# A minibinder against a SleB domain, change by change

The starting design is a 70-residue minibinder with three helices. It rests its second and third helices against a cell wall hydrolase SleB domain-containing protein from Rhodobacterales. All structures and effects described here come from computation rather than experiment.

Target sequence: MRPLNRPNFQWKCLAEALYFEARGEPVEGQFAVAEVILNRVKSEEFPDSICGVINQGTGRKHACQFSYTCDGKLERVSNLVSYDQMVRIAGVMIDGVSPPLTAGATYYHATSVWPSWARGFENTVTIGAHKFYKPVKKVVKK

Starting design: MSFEELVRRLRRRFGELTPEEAIFLAILIRVFGLDPDRITPEEIRELFRKHPSFFRRVRERAREEARARQ

Predicted starting complex, target first:
């Protein structure tokens, strides 16, 4: 696959997610967030497309995986230089030439919070202001 | 421009680049939106000062990619 000269719809979804979620992070952190999204696409526990992963939960109140998808997102892309940077990172990720950073993480949270789900997950790395996680094998519930 | 075309263009411009060096530079050009025809060593040095950890990871990836191609 060669998504080189014209971003697909999936590239636009990824670039927008990076813009709203990671534009203030160091470049490693921006790549790490993109990597989480791509790792989710590969996982059976998540939608099988980039746009699907990003828009997960938008039809339910307070269920959005990416909060900007439940708000006006395109009106808030006011920094075109930052957006162009996110488009470039999305391209490198989709082309498969990015350095791997997260050891397969599919979750992350800001270092300033302690969400309850993190207790059941393996912290794989901390990059910038985010901690990255992958699930451990789930305990069979009773 | 495809990533492969960019790598070939860099080797043509700089003559003596190994495959690893060309891939390393191509990743940096793509990530930071640099002009492959105007890039200078000083520009690369400035980016290294800003992103030292990222440069190390890109170098490692370029080494892996060069190995995979040959």
């Amino acid at each position: 696959m060669r998504p080189l000269n014209r971003p697909n719809f999936q590239w636009k979804c990824l670039a927008e997610a990076l813009y709203f979620e990671a534009r203030g992070e160091p470049v490693e952190g921006q790549f790490a967030v993109a990597e989480v999204i791509l790792n989710r696409v590969k996982s059976e526990e998540f939608p099988d497309s980039i746009c699907g992963v990003i828009n997960q939960g938008t039809g339910r109140k307070h269920a959005c995986q990416f909060s900007y998808t439940c708000d006006g997102k395109l009106e808030r892309v006011s920094n075109l230089v930052s957006y162009d940077q996110m488009v470039r990172i999305a391209g490198v990720m989709i082309d498969g030439v990015s350095p791997p950073l997260t050891a397969g993480a599919t979750y992350y949270h800001a270092t300033s919070v302690w969400p309850s789900w993190a207790r059941g997950f393996e912290n794989t790395v901390t990059i910038g202001a985010h901690k990255f996680y992958k699930p451990v094998k789930k305990v069979v519930k009773k | 421009m495809s990533f492969e075309e960019l790598v070939r263009r860099l080797r043509r411009r700089f003559g003596e680049l190994t495959p690893e060096e060309a891939i390393f530079l191509a990743i940096l050009i793509r990530v930071f939106g640099l002009d492959p025809d105007r890039i200078t060593p000083e520009e690369i040095r400035e980016l290294f000062r800003k992103h030292p950890s990222f440069f190390r990871r890109v170098r490692e990836r370029a080494r892996e990619e060069a190995r995979a191609r040959q």

Target residues are always labelled as such; all others belong to the binder. On helix 2, Val31 lies against target Phe31, and its backbone hydrogen-bonds to target Gln85 and Arg88. Beside it, Phe32 meets target Val27, and Arg30 forms a salt bridge with target Asp95.

On helix 3, Phe54 covers target Val27, Glu28 and Phe31. Ser53 hydrogen-bonds to target Glu28, while Arg57 pairs with that same acid and leans on target Pro99 and Leu101. Arg61 follows the target loop from Gly96 to Pro99, hydrogen-bonding to its backbone. Helix 1 contributes Phe3, which touches target Val97.

Each round alters the template, meaning the best design so far, and is judged against it.

## The patch around target Val27 and Phe31

Round 1 combines Phe3Leu, Phe32Ile, Phe54Ala and Arg61Pro, and predicted affinity falls sharply. The model can no longer place the binder reliably. Three aromatic rings leave the interface, and the arginine that bonded to the target loop gives way to proline, which tends to break helices. Any of these could contribute.

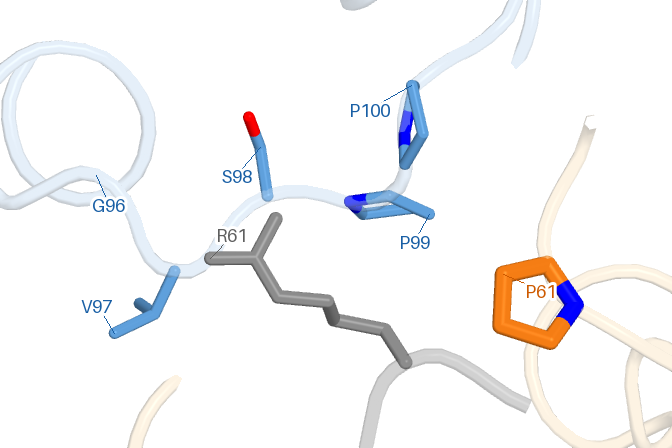
Arg61Pro, with the variant laid onto the template's pose, shows the old side chain in gray, the new one in orange and target residues Gly96 to Pro100 in blue. Each close-up shows one of several predicted models, with close polar atoms joined by dashes; the description keeps to bonds found in a majority of the models.

Round 2 makes Phe54Ala alone, which is predicted to impair binding severely. Again no dependable binding mode emerges. Alanine's methyl group cannot span target Val27, Glu28 and Phe31 as the ring did, which suggests that Phe54 is an anchor.

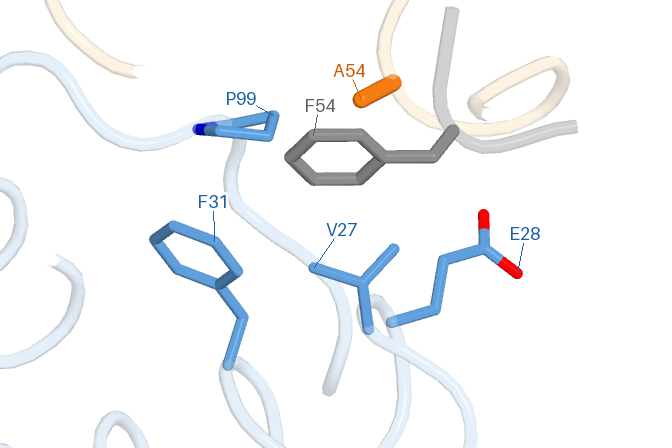
Phe54Ala is overlaid on the template's pose beside target Val27, Glu28, Phe31 and Pro99.

## Around target Val97

With Phe3Tyr in round 3, computed binding goes down. The original ring rested on target Val97, and tyrosine adds only a hydroxyl, yet the binder's placement becomes uncertain. That leaves no trustworthy new contacts to explain the loss.

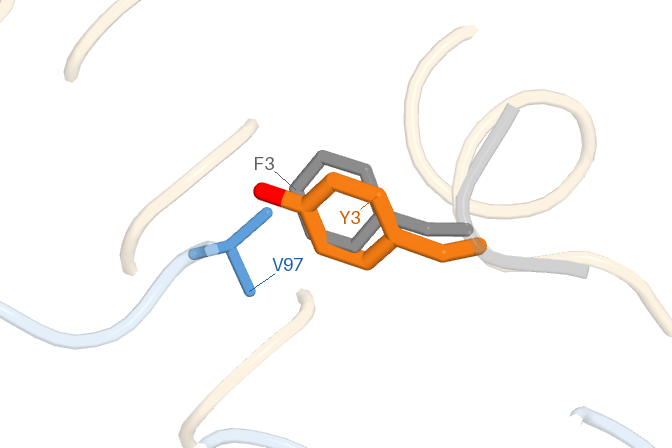
Phe3Tyr is superimposed on the template's pose next to target Val97.

Round 4 tries Phe3Arg, and the design is far less likely to bind, by the model. No clear docking arrangement is found. A plausible reason is that a charged group is a poor neighbour for the nonpolar target Val97.

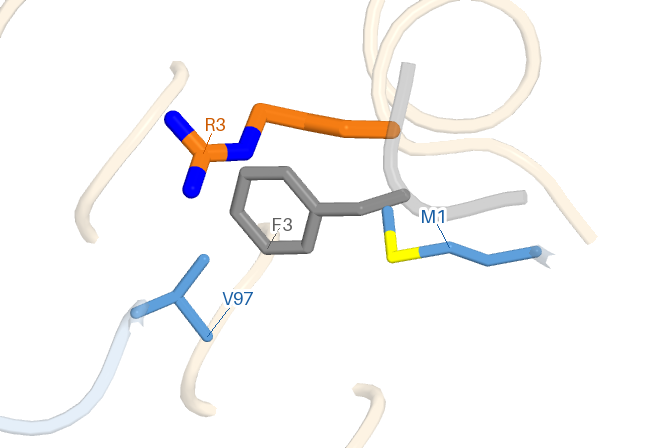
Phe3Arg appears with target Met1 and Val97.

Ile27Pro, in round 5, underperforms in silico. Ile27 only grazed target Val97, but the variant has no well-defined position on the target. Proline lacks the backbone NH that a helix uses for hydrogen bonding, so it may distort helix 2 just ahead of Arg30, Val31 and Phe32. The starting design remains the template.

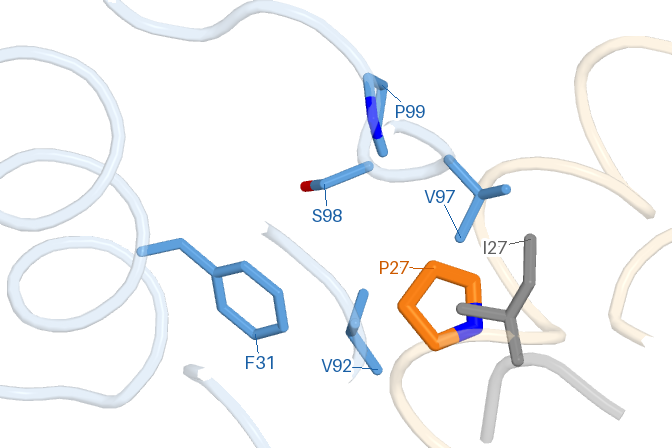
Ile27Pro is shown among target Phe31, Val92, Val97, Ser98 and Pro99.

## Helix 1 and the adjoining loop

Round 6 introduces Phe14Leu, and predicted affinity rises. Neither side chain makes lasting contact with the target from this loop position, so the effect is probably indirect, perhaps through the way the binder's helices settle together. Ile27 now reaches target Phe31, and Val31 nestles against target Gln85 and Ile89. In exchange, Val31 gives up its backbone hydrogen bonds, and Arg61 loses its bond to target Gly96. Leu14 joins the template.

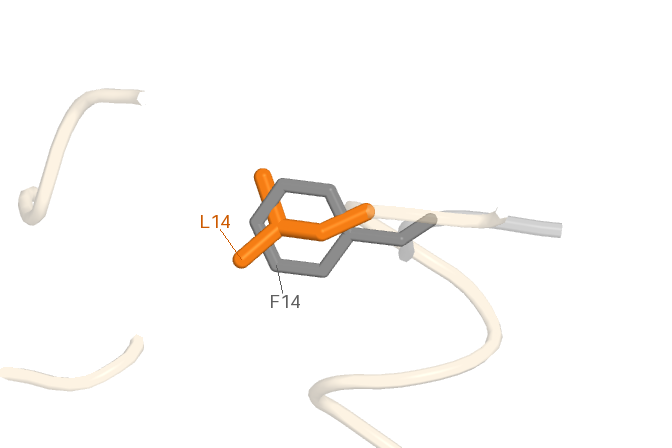
Phe14Leu is shown with the old binder laid onto the new pose and no target residue near enough to draw.

Round 7 repeats Phe3Tyr on this new template, where it is predicted to impair binding. Tyrosine keeps the contact with target Val97. Ile27 also meets that valine and the Arg30 backbone bonds to target Arg88, while Phe54 slips off target Val27. These mixed shifts give no clear cause, but tyrosine has now trailed phenylalanine in two backgrounds.

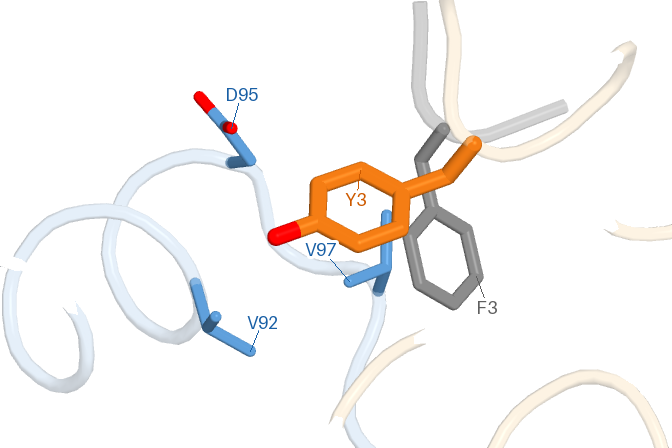
Phe3Tyr is drawn with target Val92, Asp95 and Val97.

Round 8 brings Phe3Gln, Leu10Ile, Phe32Tyr and Ser53Gly together, and the combination outperforms the template in silico. Gln3 still lies against target Val97, and position 10 stays out of the interface. Where Phe32 pressed on target Val27 and Gln85, Tyr32 only brushes them and target Arg88. Gly53 drops the serine's faint contact with target Glu28.

The visible gains are on helix 2, where the backbones of Arg30 and Val31 both bond to target Arg88, and Val31 picks up target Val27 as Phe54 releases it. A better-seated helix 2 may explain the result, though this round cannot credit any single change. All four are carried forward.

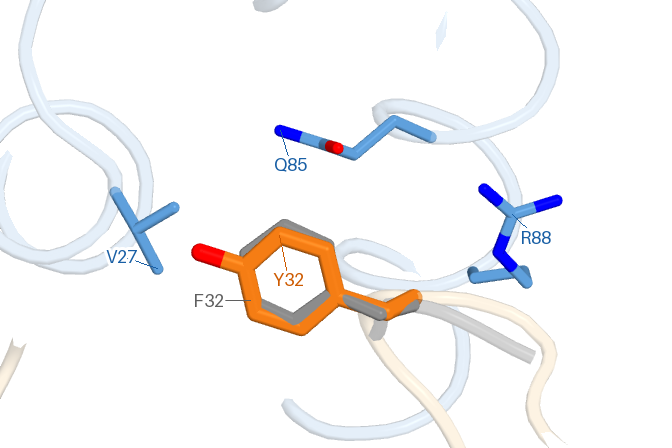
Phe32Tyr is shown facing target Val27, Gln85 and Arg88.

Round 9 reverses one of them with Gln3Phe, and predicted affinity falls. Either residue touches target Val97. With the ring back, Phe54 regains target Val27 and Arg57 engages target Glu28 and Ile127. However, Arg30 loses its links to target Asp95 and Arg88, and Val31 leaves target Val27. Glutamine therefore contributes in this background, possibly by letting helix 2 sit more snugly.

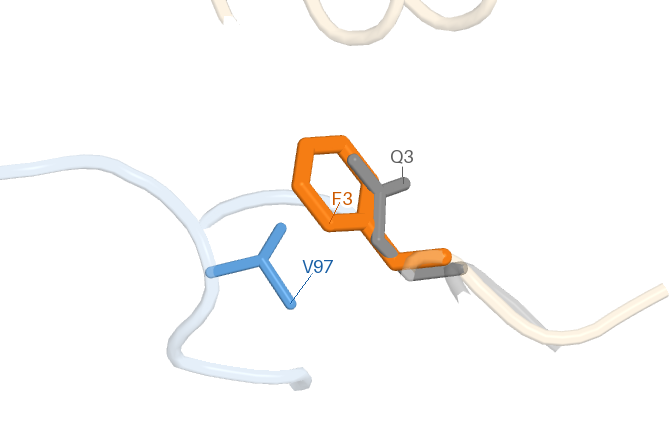
Gln3Phe sits beside target Val97.

After Gln3Leu in round 10, computed binding goes down steeply. Leucine also reaches target Val97, and Phe54 and Arg57 gain target Val27 and Ile127, respectively. But Val31 loses its bond to target Arg88, and Arg57 lets go of target Pro99 and Pro100. A nonpolar partner for a valine looks natural, yet position 3 seems to matter more through its influence on the rest of the interface. Gln3 stays.

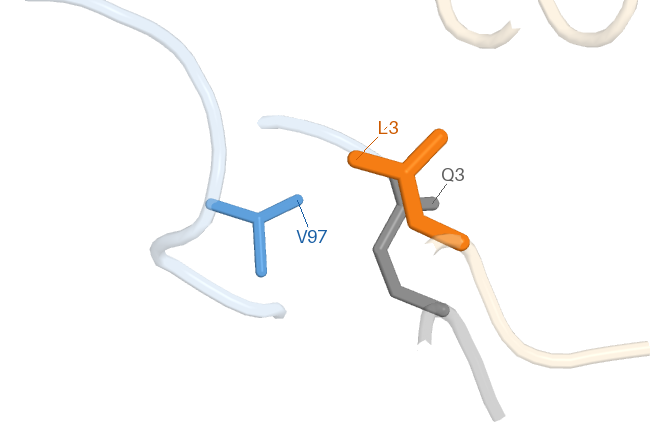
Gln3Leu is pictured with target Val97.

## Helix 2 and its neighbours on helix 3

Round 11 tests His51Tyr, which is predicted to impair binding greatly. In the template, His51 lies against target Val27 and Glu28 and hydrogen-bonds to the latter. Tyrosine keeps only the valine contact, probably because its longer side chain puts the polar group in a different place. Although Ile27 gains target Val92, the bonds from Val31 to target Arg88 and from Arg57 to target Pro100 disappear.

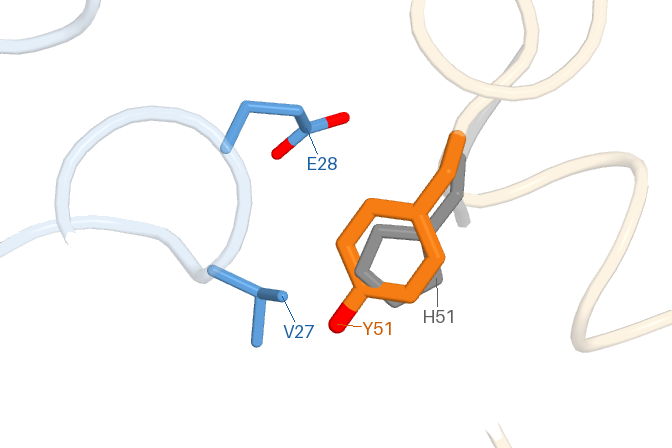
His51Tyr is seen alongside target Val27 and Glu28.

Arg30Leu, Tyr32Trp, Gly33Ile and Arg57Val make up round 12, and by the model this variant is much less likely to bind. It has no convincing placement on the target. Leucine cannot replace the salt bridge from Arg30 to target Asp95, nor valine the hydrogen bonds from Arg57 to the backbone of target Pro100 and Leu101. Extra bulk at positions 32 and 33 might also crowd target Arg88, but these effects cannot be separated.

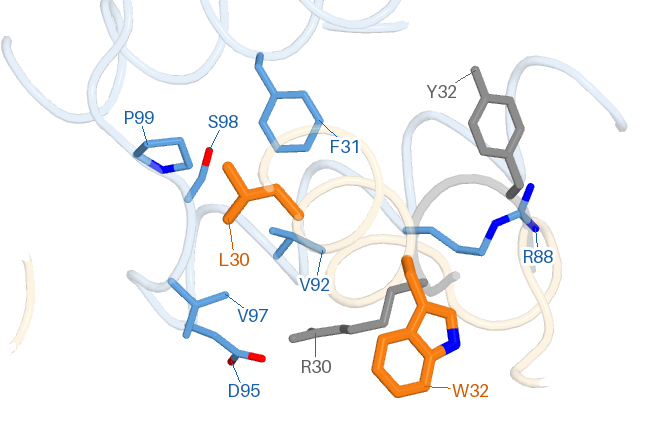
Arg30Leu and Tyr32Trp are laid onto the template's pose near target residues including Phe31, Arg88, Val92 and Asp95.

Round 13 applies Gln3Arg, Tyr32Phe, Arg45Glu and Leu47Phe, and the design underperforms by a wide margin in silico. Arg3 still meets target Val97, Phe32 settles onto target Val27, and positions 45 and 47 remain outside the interface. Val31 loses target Val27 and its bond to target Arg88, while Arg57 trades target Pro99 for Ile127. Arginine at position 3 is a suspect after round 4, though the other changes may share the blame.

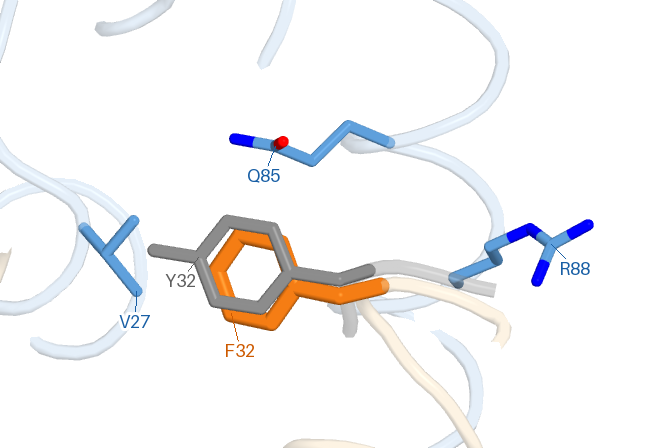
Tyr32Phe is drawn with target Val27, Gln85 and Arg88.

In round 14, Arg30Glu reverses a charge, and predicted affinity falls a long way. Arg30 paired with target Asp95, rested on target Val92 and bonded through its backbone to target Arg88. Glutamate merely skims the last two and is probably repelled by the aspartate. The whole binder shifts: Arg57 gains a salt bridge to target Glu28, but His51 loses its hydrogen bond there, and Val31 loses its hold on target Val27 and Arg88.

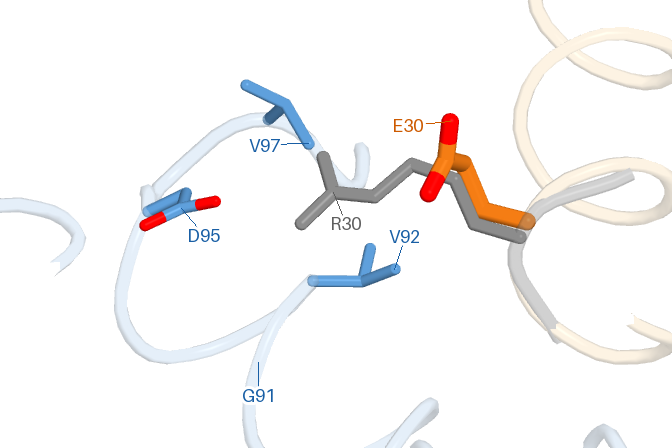
Arg30Glu appears opposite target Gly91, Val92, Asp95 and Val97.

Round 15 combines Gln3Phe, Ile10Leu, Tyr32Phe and Glu65Arg, and computed binding goes down. Phe3 touches target Val97, Phe32 meets target Val27, Arg65 just reaches target Pro99, and Leu10 stays clear of the target. Ile27 and Phe54 gain contacts too. As in round 9, however, Arg30 parts from target Asp95 and Arg88, and Val31 from target Val27. The shared Gln3Phe change may be responsible, and gains elsewhere apparently do not compensate.

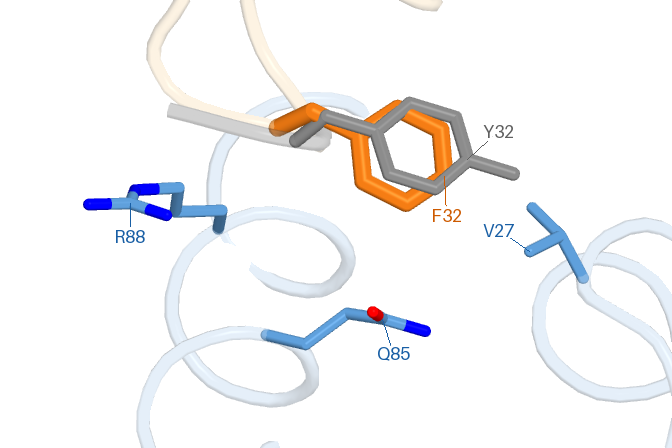
Tyr32Phe is viewed against target Val27, Gln85 and Arg88.

Val31Leu, in round 16, is predicted to impair binding markedly. Valine fitted among target Val27, Phe31, Gln85 and Ile89, with its backbone bonded to target Arg88. Leucine retains only target Ile89, and the hydrogen bonds from Arg30 to target Arg88 and from His51 to target Glu28 also go. The site seems sized for a short, branched side chain, so that even one extra carbon may push the helix out of place. The round 8 design is still the template.

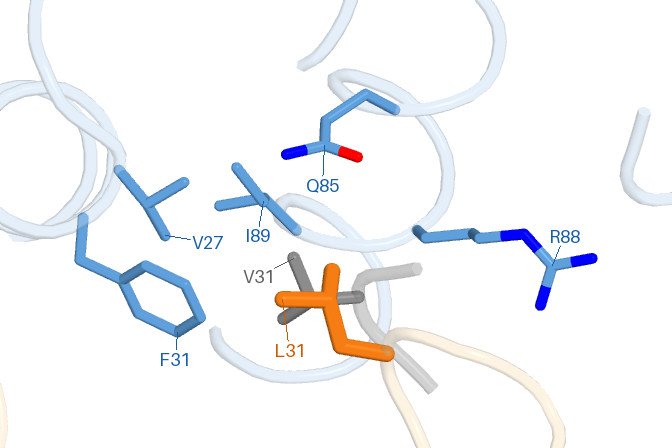
Val31Leu is shown with target Val27, Phe31, Gln85, Arg88 and Ile89.

## Along helix 3

Round 17 makes Pro52Arg, which is predicted to improve binding. Neither residue has a persistent contact with the target, so removing proline's backbone constraint may simply let helix 3 adjust. Phe54 recovers target Val27, and Ile27 gains target Pro99. Arg57 moves from target Pro99 and Pro100 onto target Glu28, while His51 gives up its hydrogen bond to that glutamate. Arg52 enters the template.

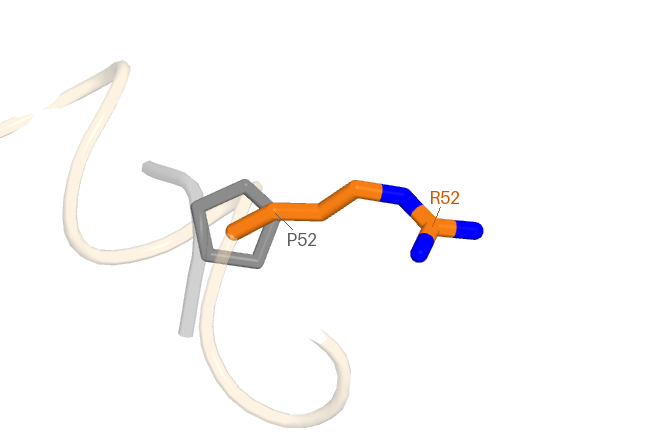
Pro52Arg is shown with no target residue close enough to be included.

Round 18 combines Arg30Leu, His51Tyr, Arg57Ala and Arg61His, and predicted affinity falls drastically. The model finds no reliable way to seat the binder. The changes remove the side chains that formed salt bridges with target Asp95 and Glu28, along with the reach of Arg57 to target Leu101, Val125 and Ile127. They also shorten residue 61, which bonded to the backbone of target Leu101. His51Tyr was already costly alone, so the arginines' share of the loss is uncertain.

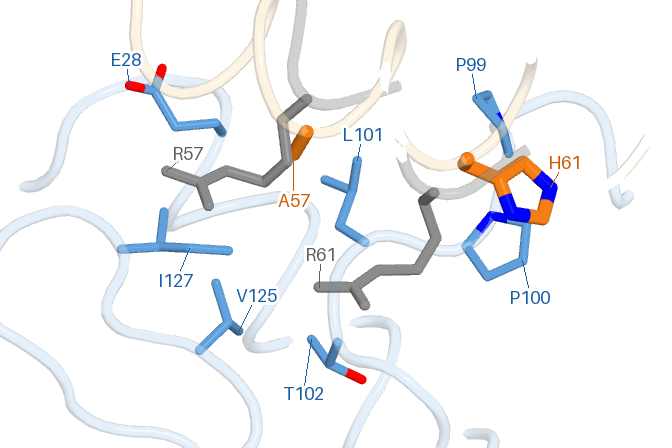
Arg57Ala and Arg61His are drawn near target residues including Glu28, Pro100, Leu101, Val125 and Ile127.

## The whole interface

The best design overall comes from round 17, and it far outperforms the starting design in silico. It carries Phe3Gln, Leu10Ile, Phe14Leu, Phe32Tyr, Pro52Arg and Ser53Gly, and its interface is modelled with confidence.

Final design: MSQEELVRRIRRRLGELTPEEAIFLAILIRVYGLDPDRITPEEIRELFRKHRGFFRRVRERAREEARARQ

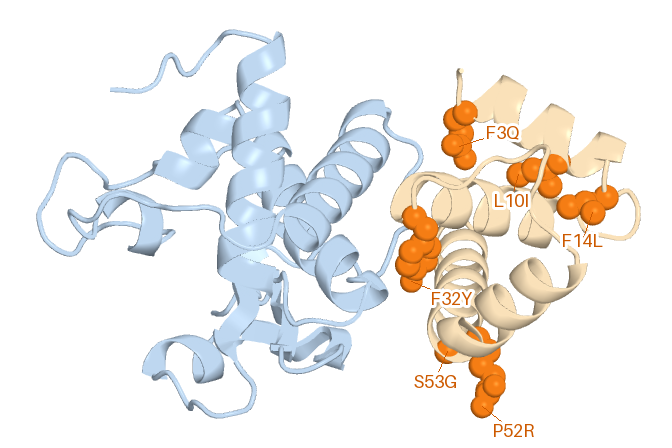
The final complex shows the target in pale blue and the binder in pale orange, with side chains that differ from the start as orange spheres.

The predictions favor a closely fitted nonpolar centre over target Val27 and Phe31. That means a large ring at binder position 54, which also reaches target Glu28, Pro99 and Leu101, and a compact valine at position 31, with its backbone bonded to target Arg88. Ile27 and Val58 extend this surface over target Pro99.

Around that centre, the favored design uses long, positively charged side chains. Arg30 pairs with target Asp95, Arg57 pairs with target Glu28 while lying across target Leu101, Val125 and Ile127, and Arg61 bonds to the target loop's backbone. The evidence is most direct for Arg30, the only one of these changed alone. The predictions also prefer glutamine at position 3 and histidine over tyrosine at 51. Away from the contact surface, Leu14 and Arg52 each raise predicted affinity, apparently by adjusting how other residues meet the target.

By the same predictions, a binder should avoid alanine at 54, extra bulk at 31, a negative charge facing target Asp95, and proline at 27 in helix 2. At position 3, leucine, arginine and the aromatic rings tried are all disfavored, even where they still touch target Val97.